# An antibody Fv against a Paenibacillus response regulator

The surface covered by this binder was a largely helical face of a Paenibacillus response regulator transcription factor, together with the adjoining loops. The target sequence may represent just one domain of that protein.

Target sequence: MKPNAKQEYNLTLREHQVLNLLVEGFNHREIANTLSISCHTSREYIARIYSKLHVSNRVQCVIKAIKINSENR

Starting Fv: VH: EVKLQESGGGLVQPGGSMKLSCVASGFTFSNAAMSWVRQSPEKGLEWVAEINPFKYGSATHYAESVKGKFIISRDDSKSRLYLQMNSLRAEDTGIYYCVLIILRPPPKEYWGQGTSVTVSS VL: DIQLTQSPAFMAASPGEKVTITCSVSSSSIGDDVHWYQQKSETSPKPWIYGASNLASGVPVRFSGSGSGTSYSLTISSMEAEDAATYYCQQYYYDTVTFGGGTKLEIK

Computed backbone of the complex, before any changes:
């Protein structure tokens, strides 16, 4: 069943926590500080999110995250 | 305050099925991510499955050991999380914890007290 | 098939003694997203340290977390009786979550 094409991105719970920080305007260093992880690990999470959302930069990522949220309203 | 209460555990024969339930209160359930974690003396803590909030499509992920056997699901209208467990074997014996996960910063987790599952002939 | 190796599996410490528990993780790329849980007998695990070094709410300041690369530690600067518990590390790895085998810490 499904009105479900928009739901196929399959982010993990941790990836969603990182995505929420991206949407709030945090950069990778601020994400690293907030989650107490290295900047390298923060960038790896961001890269995984970009791959799963099929985006290549932060602006595209945030726009897509907002669209996903509004389509599930 | 967030409260979680698991139920549905008990004794089951190998090959049998069982459905666990977890009722949550003190948080808007539809915003929460949820998971199941089990614990046995032999293996310690073992993550079982997770399910995202409805607004993220209720996406699920499973541990390899339970993929194809267990089904996590949620009913947001009743603030309930479920775990359907099929084809149970002795190694599925343990205490099953319901876990509620806050996805927005600051991250927080809440754990229930667990429900006991024993798979034995 | 990720393996988190905790050591020691068991230890005892006297009051006031410094305690260090270690967790070896499989990869440094996402591996420093390591979390610690405390579990006392007959209770559910409690989040204790999230990320490599952030104490969860209510955790005494004598606890700290540290590490880099593939090696992470939970340290108690001065052991107290209420610190006797089992401690688990946890790592996020791709689409799964993995726990270490646990370290049972007792008071002498």
């Amino acid at each position: 069943m499904k009105p479900n094409a928009k739901q196929e991105y399959n982010l993990t719970l941790r990836e969603h926590q990182v995505l929420n920080l991206l949407v709030e305007g945090f950069n990778h260093r601020e994400i690293a500080n907030t989650l107490s992880i290295s900047c390298h690990t923060s960038r790896e999470y961001i890269a995984r999110i970009y791959s799963k959302l099929h985006v290549s930069n932060r602006v595209q990522c945030v726009i897509k995250a907002i669209k996903i949220n509004s389509e599930n309203r | 305050e967030v409260k979680l209460q698991e139920s549905g555990g008990g004794l089951v024969q190998p090959g049998g099925s069982m459905k666990l339930s977890c009722v949550a209160s003190g948080f808007t359930f539809s915003n929460a991510a949820m998971s199941w974690v089990r614990q046995s003396p032999e293996k310690g803590l073992e993550w079982v499955a997770e399910i995202n909030p409805f607004k993220y499509g209720s996406a699920t992920h499973y541990a390899e050991s339970v993929k194809g056997k267990f089904i996590i699901s949620r009913d947001d209208s009743k603030s309930r999380l479920y775990l359907q467990m099929n084809s149970l074997r002795a190694e599925d014996t343990g205490i099953y914890y319901c876990v509620l996960i806050i996805l927005r910063p600051p991250p927080k987790e809440y754990w229930g007290q667990g429900t006991s599952v024993t798979v034995s002939s | 098939d990720i393996q988190l190796t905790q050591s020691p599996a068991f230890m005892a410490a006297s009051p006031g003694e410094k305690v260090t528990i270690t967790c070896s993780v499989s990869s440094s790329s996402i591996g420093d997203d390591v979390h610690w849980y405390q579990q006392k007998s007959e209770t559910s695990p409690k989040p204790w340290i999230y990320g490599a070094s952030n104490l969860a709410s209510g955790v005494p300041v004598r606890f700290s977390g540290s590490g880099s690369g593939t090696s992470y530690s939970l340290t108690i600067s001065s052991m107290e009786a209420e610190d006797a518990a089992t401690y688990y590390c946890q790592q996020y790895y791709y689409d799964t979550v993995t726990f270490g085998g646990g370290t049972k810490l007792e008071i002498k």

All structures and binding effects described here were predicted by computation, and none was measured. A script chose the replacements, and each step was compared with its parent, the best design up to that point. Binder residues are marked heavy or light, while unmarked residues belong to the target. Numbering runs sequentially along each chain and follows no antibody scheme.

## 1. Heavy Ile102Leu and light Tyr92Val

With heavy Ile102Leu in CDR-H3 and light Tyr92Val in CDR-L3, the predicted complex seemed more loosely bound. Neither this variant nor the starting design settled into a reliable pose, so contacts could not explain the difference. Both replacements were dropped.

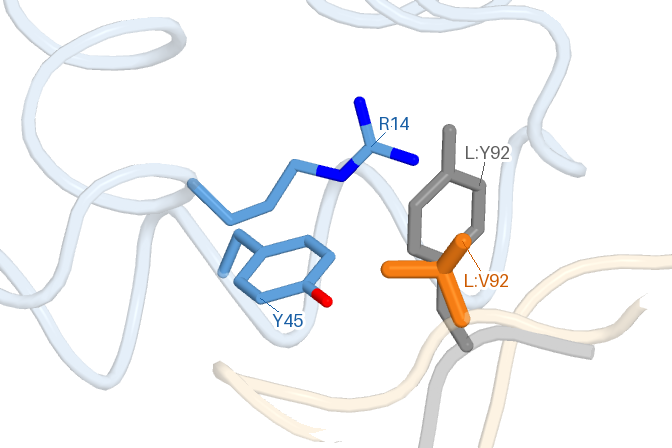
Light Tyr92Val near Arg14 and Tyr45, with the old binder laid onto the new pose, the old side chain gray, the new one orange and target residues blue. These views use one predicted model apiece and draw its polar contacts as dashes; some don't hold up in repeat predictions, and the text doesn't count them.

## 2. Heavy Lys55Asn and Tyr56Trp

The computed verdict on heavy Lys55Asn and Tyr56Trp, both in CDR-H2, was strongly beneficial. Where the parent had no dependable pose, heavy Trp56 now lay against Tyr9, Leu11, His16, Leu19, Leu53 and Ile68 and hydrogen-bonded to Asn69. Heavy Asn55 bonded to the backbone of Asn69.

A broad indole ring suits such a mostly hydrophobic pocket and may have anchored the loop, although this step could not divide the credit. The pair was carried forward.

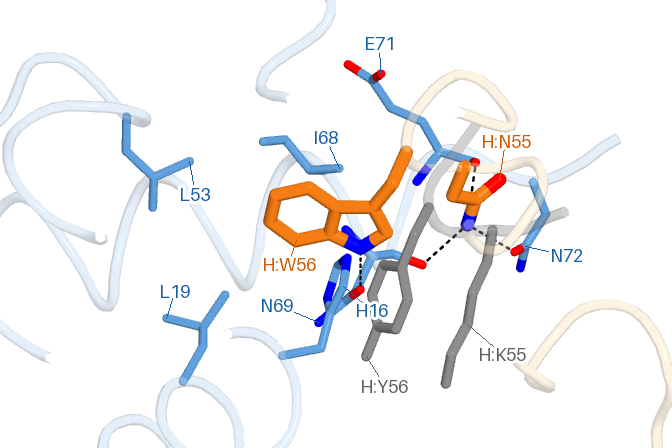
Heavy Tyr56Trp and Lys55Asn with His16, Leu19, Leu53, Ile68 and Asn69.

## 3. Heavy Pro107Leu

For heavy Pro107Leu in CDR-H3, the predicted direction of binding was upward. The proline had touched Leu35, whereas the leucine rested on Gln17. Heavy Arg104 also gained contact with Asn20, and heavy Trp56 with Ala65. Releasing the proline's backbone constraint may have let the loop settle more closely. This variant became the parent.

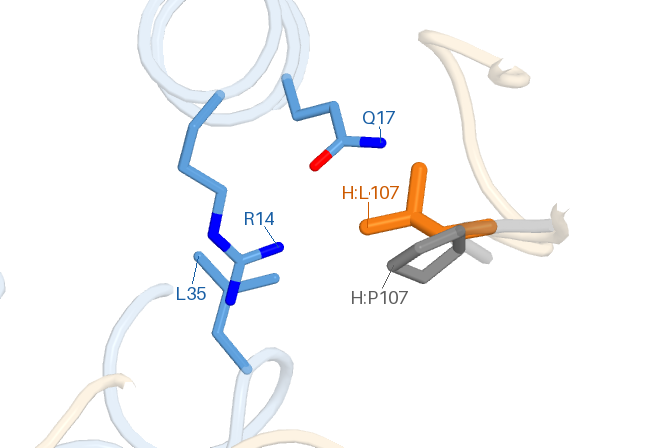
Heavy Pro107Leu with Arg14, Gln17 and Leu35.

## 4. Light Gly51Tyr

Modeling suggested that, upon light Gly51Tyr in CDR-L2, the binder lost much of its affinity. The glycine had only grazed Leu35 and Ser36. The tyrosine packed against Leu35 and Ile37 and hydrogen-bonded to Gln17, and other light-chain contacts formed with Arg14 and Thr41.

However, heavy Asn55 lost its bond to Asn69, heavy His61 left Thr12, and heavy Arg104 left Asn20. The added bulk probably favored the light chain's fit at the heavy chain's expense. The glycine stayed.

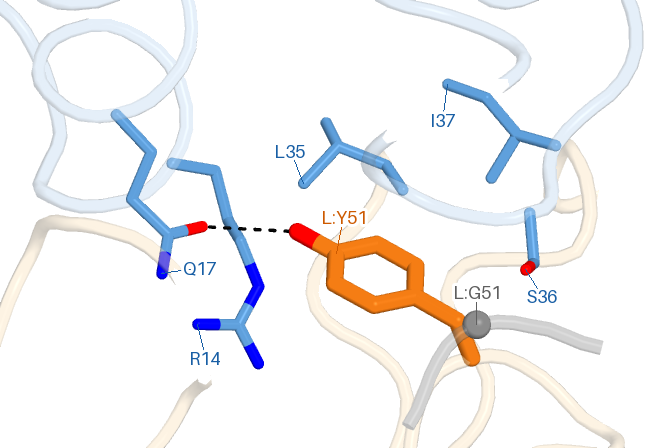
Light Gly51Tyr with Arg14, Gln17, Leu35, Ser36 and Ile37.

## 5. Heavy Leu103Asn

Heavy Leu103Asn in CDR-H3 pushed predicted binding sharply downward. The leucine had packed against Leu13 and His16 while its backbone hydrogen-bonded to Asn20. The asparagine lay against Gln17 and Asn20 without that bond, and heavy Ile102 lost its backbone bond to Gln17. Leucine's nonpolar, branched shape apparently helped hold the loop in register, and it was retained.

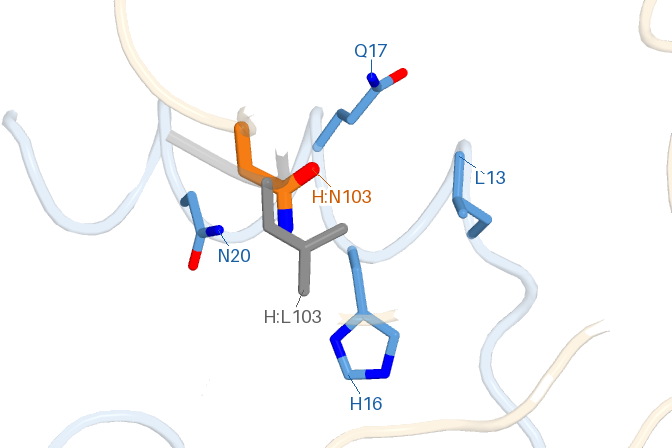
Heavy Leu103Asn with Leu13, His16, Gln17 and Asn20.

## 6. Heavy Trp56Tyr

When heavy Trp56Tyr was introduced into the parent, modeled binding declined steeply. The tyrosine still touched Tyr9, Leu11, His16, Leu19 and Ile68, but it missed Leu53 and Ala65 and made no hydrogen bond to Asn69.

This reversal isolated one half of step 2 and showed that the tryptophan mattered in its own right. Its larger ring system likely filled the pocket more completely while offering a well-placed NH donor. The tryptophan was kept.

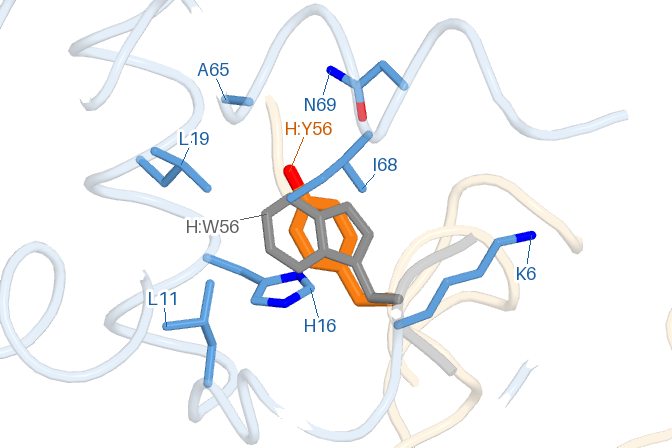
Heavy Trp56Tyr with Leu11, His16, Leu19, Ala65, Ile68 and Asn69.

## 7. Heavy Pro105Gly

With heavy Pro105Gly in CDR-H3, the modeled complex seemed far more loosely bound. The proline had rested on Leu21, while the glycine found no lasting partner. Heavy Ile102 also lost its backbone bond to Gln17, and heavy Arg104 its contact with Asn20. The proline ring plausibly supplied both nonpolar surface and stiffness to the loop. The parent was unchanged.

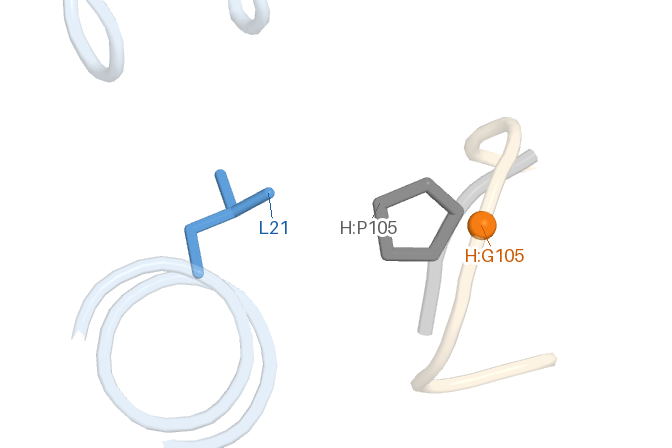
Heavy Pro105Gly beside Leu21.

## 8. Heavy Asn52Leu

Heavy Asn52Leu in CDR-H2 was predicted to be detrimental. The asparagine had hydrogen-bonded to His16 and the backbone of Leu11. The leucine packed against Thr12, Leu13 and His16 but had no polar group to make those bonds, and heavy His61 lost its bond to the Asn10 backbone. Packing alone apparently could not compensate, and the replacement was discarded.

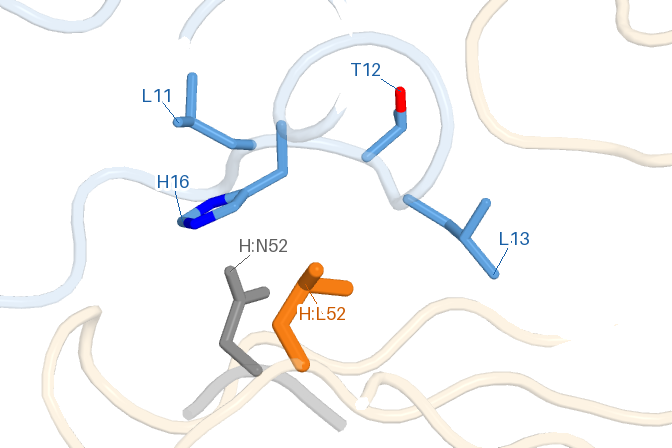
Heavy Asn52Leu with Leu11, Thr12, Leu13 and His16.

## 9. Heavy Leu103Phe

For heavy Leu103Phe, the computed direction of binding was steeply downward. The phenylalanine touched His16, Gln17 and Asn20 but gave up the Leu13 contact and the backbone bond to Asn20. Heavy Leu107 also left Gln17. Since a polar residue and a larger nonpolar one had caused similar losses, shape seemed to matter beyond hydrophobicity alone. The leucine remained.

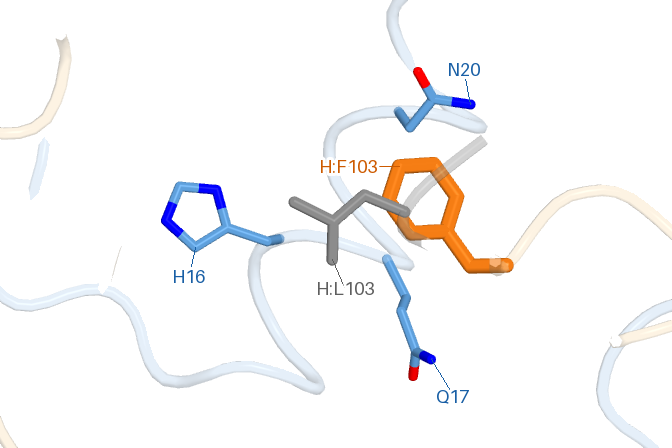
Heavy Leu103Phe with His16, Gln17 and Asn20, the old binder laid onto the new pose.

## 10. Heavy Glu50Tyr

Modeling indicated that heavy Glu50Tyr, in CDR-H2, cost the binder affinity. The glutamate had packed against Leu13 and hydrogen-bonded to its backbone, whereas the tyrosine only lay against Thr12. Light Tyr92 picked up Leu13, but heavy Ala33 lost it, and heavy Asn55 and heavy His61 lost bonds to the target backbone. A carboxylate is a good acceptor for an exposed backbone NH, a role the bulky ring seemed unable to fill. The glutamate was kept.

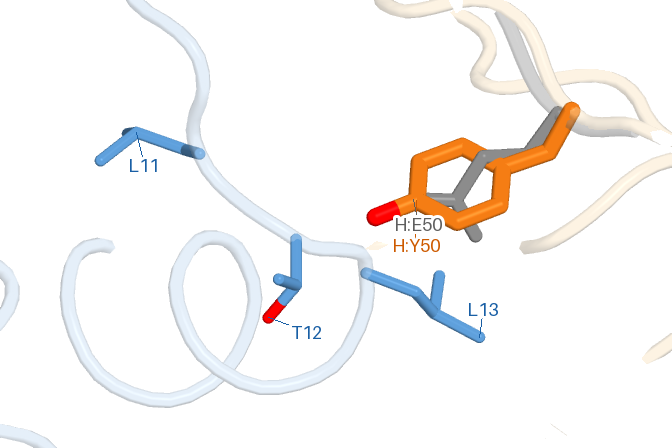
Heavy Glu50Tyr with Leu11, Thr12 and Leu13.

## 11. Light Tyr50Thr

Light Tyr50Thr, in the framework beside CDR-L2, moved predicted binding upward. Both side chains merely brushed Leu35 and Ser36, so direct contacts did not explain the gain. A new hydrogen bond joined the backbone of light Ser29 to Thr41, perhaps because the smaller residue let the light chain sit differently. The threonine was carried forward.

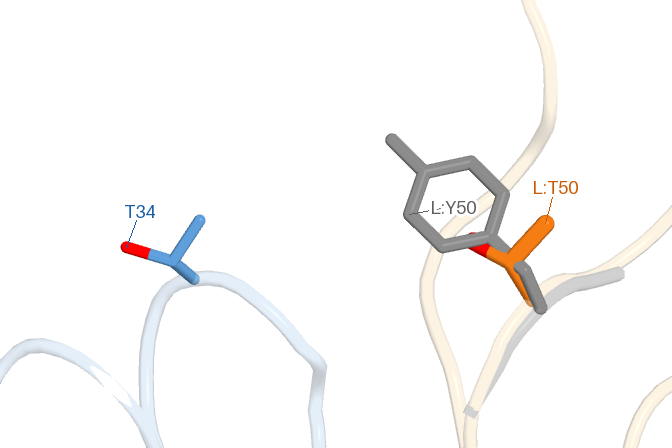
Light Tyr50Thr near Thr34.

## 12. Heavy Pro53Asn and Gly57Leu, light Ile30Leu and Tyr94Leu

When heavy Pro53Asn and Gly57Leu (CDR-H2), light Ile30Leu (CDR-L1) and light Tyr94Leu (CDR-L3) entered the parent together, predicted binding improved. Heavy Leu57 packed against Tyr9, where the glycine had only skimmed Asn4 and Gln7. Heavy position 53 remained in faint contact with His16, and light position 94 stayed on Arg48. Light Leu30 gave up the isoleucine's contacts with Thr41, Glu44 and Tyr45.

The backbone bond to Thr41 passed from light Ser29 to light Asp32, and heavy Asn52 traded its Leu11 bond for packing on Leu13. Covering Tyr9 may have helped, but no single replacement could be credited. All four were adopted.

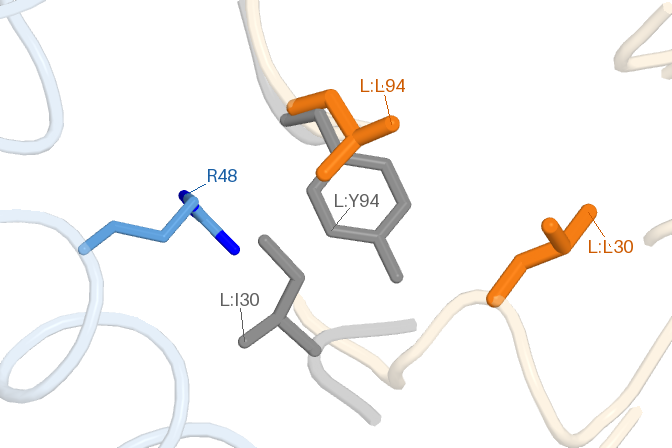
Light Ile30Leu and Tyr94Leu with Arg48, the old binder laid onto the new pose.

## 13. Heavy Phe54Tyr and Leu103Tyr

With heavy Phe54Tyr in CDR-H2 and heavy Leu103Tyr, the predicted complex seemed much more loosely bound. Heavy position 54 exchanged packing on Arg73 for a hydrogen bond to the Asn72 backbone. Heavy Tyr103 touched His16 and Gln17 but lacked the leucine's backbone bond to Asn20, and heavy Arg104 lost Asn20 too. This resembled the earlier replacements of heavy Leu103, though either change could have contributed. Neither was kept.

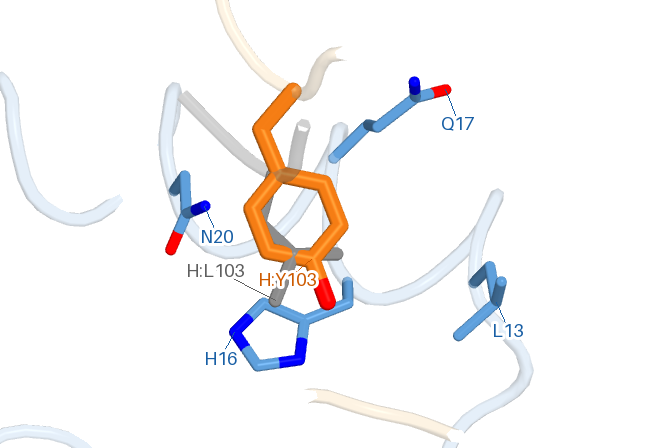
Heavy Leu103Tyr with Leu13, His16, Gln17 and Asn20.

## 14. Light Gly31Asn and Tyr92Gln

The computed verdict on light Gly31Asn in CDR-L1 with light Tyr92Gln was inconsequential. The asparagine grazed Thr41, as the glycine had, and also Tyr45. The glutamine packed against Arg14 like the tyrosine before it, suggesting that this contact needed no aromatic ring. Light Ser53 lost a hydrogen bond to Ser36 at no evident net cost. The parent stood.

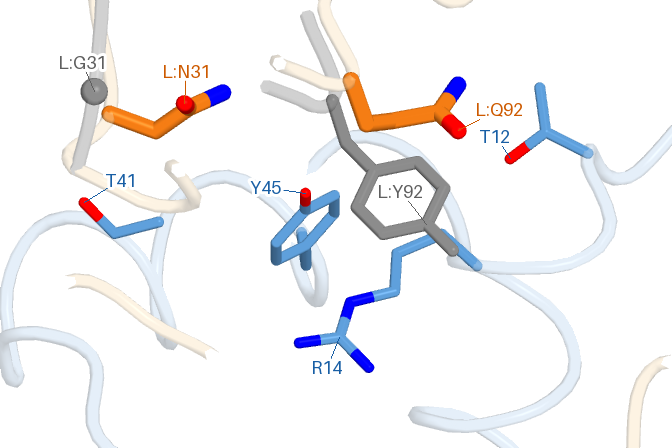
Light Tyr92Gln and Gly31Asn with Thr12, Arg14, Thr41 and Tyr45.

## 15. Light His35Tyr

For light His35Tyr in CDR-L1, predicted binding showed no clear movement. The histidine had scarcely reached Arg14, while the longer tyrosine packed against it and formed a hydrogen bond. Light Asn54 gained a bond to Ser36, but light Ser53 lost one, and light Asp32 lost its backbone bond to Thr41. Gains and losses appeared to cancel, and the histidine stayed.

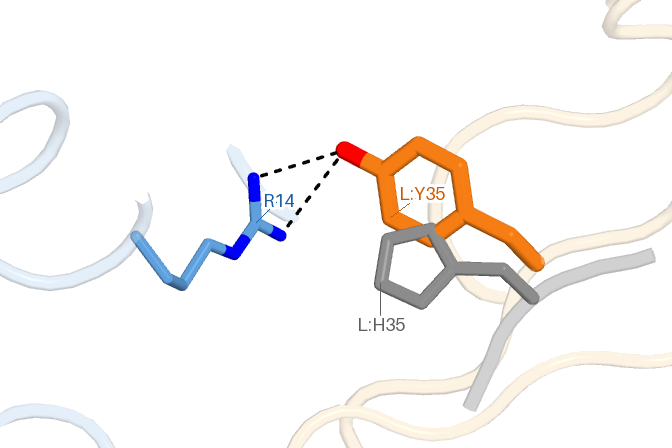
Light His35Tyr beside Arg14.

## 16. Heavy Met34Lys

Modeling suggested that heavy Met34Lys in CDR-H1 greatly reduced affinity. The methionine had only just touched Leu13, and the lysine made no stable target contact. Yet the pose shifted, with heavy Ala33, heavy Glu50 and heavy Asn52 all losing interactions with Leu13. This position usually points into the antibody core, so a charge there may have disturbed the support for the loops. The replacement was rejected.

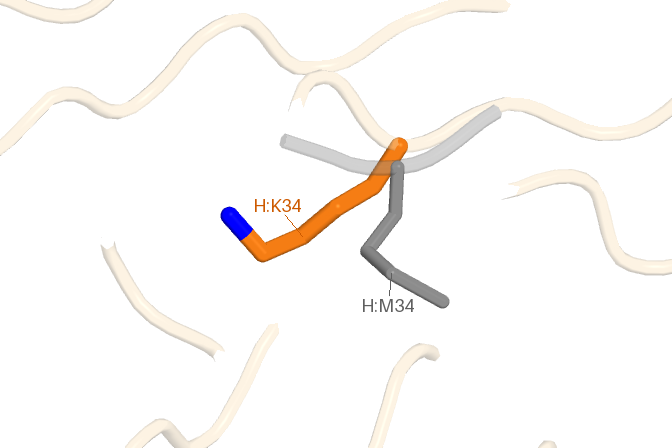
Heavy Met34Lys, with the old binder laid onto the new pose and no target residue near enough to draw.

## 17. Heavy Leu57Val and Leu107Trp

Together, heavy Leu57Val and Leu107Trp pushed computed binding downward. Heavy Trp107 added Leu21, Thr34 and Leu35 to the existing Gln17 contact, while heavy Val57 touched Glu8 instead of Tyr9. Heavy Trp56 ceded Tyr9 and Leu11 to heavy Phe54, and heavy Asn55 lost its bond to the Ile68 backbone. Disturbing the tryptophan pocket probably outweighed the added packing, though the responsible replacement was not isolated. Both were dropped.

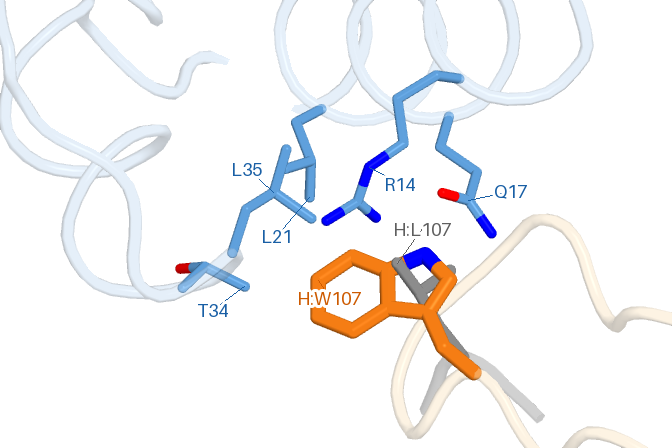
Heavy Leu107Trp with Arg14, Gln17, Leu21, Thr34 and Leu35.

## The final design

The best design came from step 12. It carried heavy Pro53Asn, Lys55Asn, Tyr56Trp, Gly57Leu and Pro107Leu, with light Ile30Leu, Tyr50Thr and Tyr94Leu. It was predicted to bind far better than the start, through a confidently modeled interface.

Final Fv: VH: EVKLQESGGGLVQPGGSMKLSCVASGFTFSNAAMSWVRQSPEKGLEWVAEINNFNWLSATHYAESVKGKFIISRDDSKSRLYLQMNSLRAEDTGIYYCVLIILRPPLKEYWGQGTSVTVSS VL: DIQLTQSPAFMAASPGEKVTITCSVSSSSLGDDVHWYQQKSETSPKPWITGASNLASGVPVRFSGSGSGTSYSLTISSMEAEDAATYYCQQYYLDTVTFGGGTKLEIK

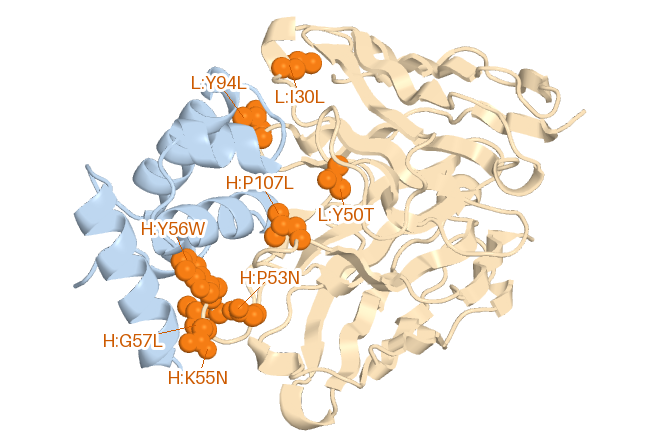
The whole final complex, with the target pale blue, the binder pale orange and side chains that differ from the start as orange spheres.

## What the predictions favored

The predictions favored tryptophan at heavy 56, filling the pocket of Tyr9, Leu11, His16, Leu19, Leu53 and Ile68 and bonding to Asn69. Nearby, they favored polar side chains, with heavy Glu50 bonding to the Leu13 backbone and heavy Asn52 to His16. In CDR-H3, they preferred leucine at heavy 103 against His16, proline at heavy 105 on Leu21, and leucine over proline at heavy 107 beside Gln17.

The light chain supplied a more polar flank. Light Asp32 bonded to Ser38 and Thr41, while light Asp33 and light Asp95 formed salt bridges with Arg14 and Lys52, respectively. None of these aspartates was varied, and the last also lay near the like-charged Glu15.

The predictions disfavored a bulky ring at light 51, a positive charge at heavy 34, and polar or aromatic substitutes at heavy 103. Extra local contacts did not pay when they came with a loosening of the heavy chain's hold on the target.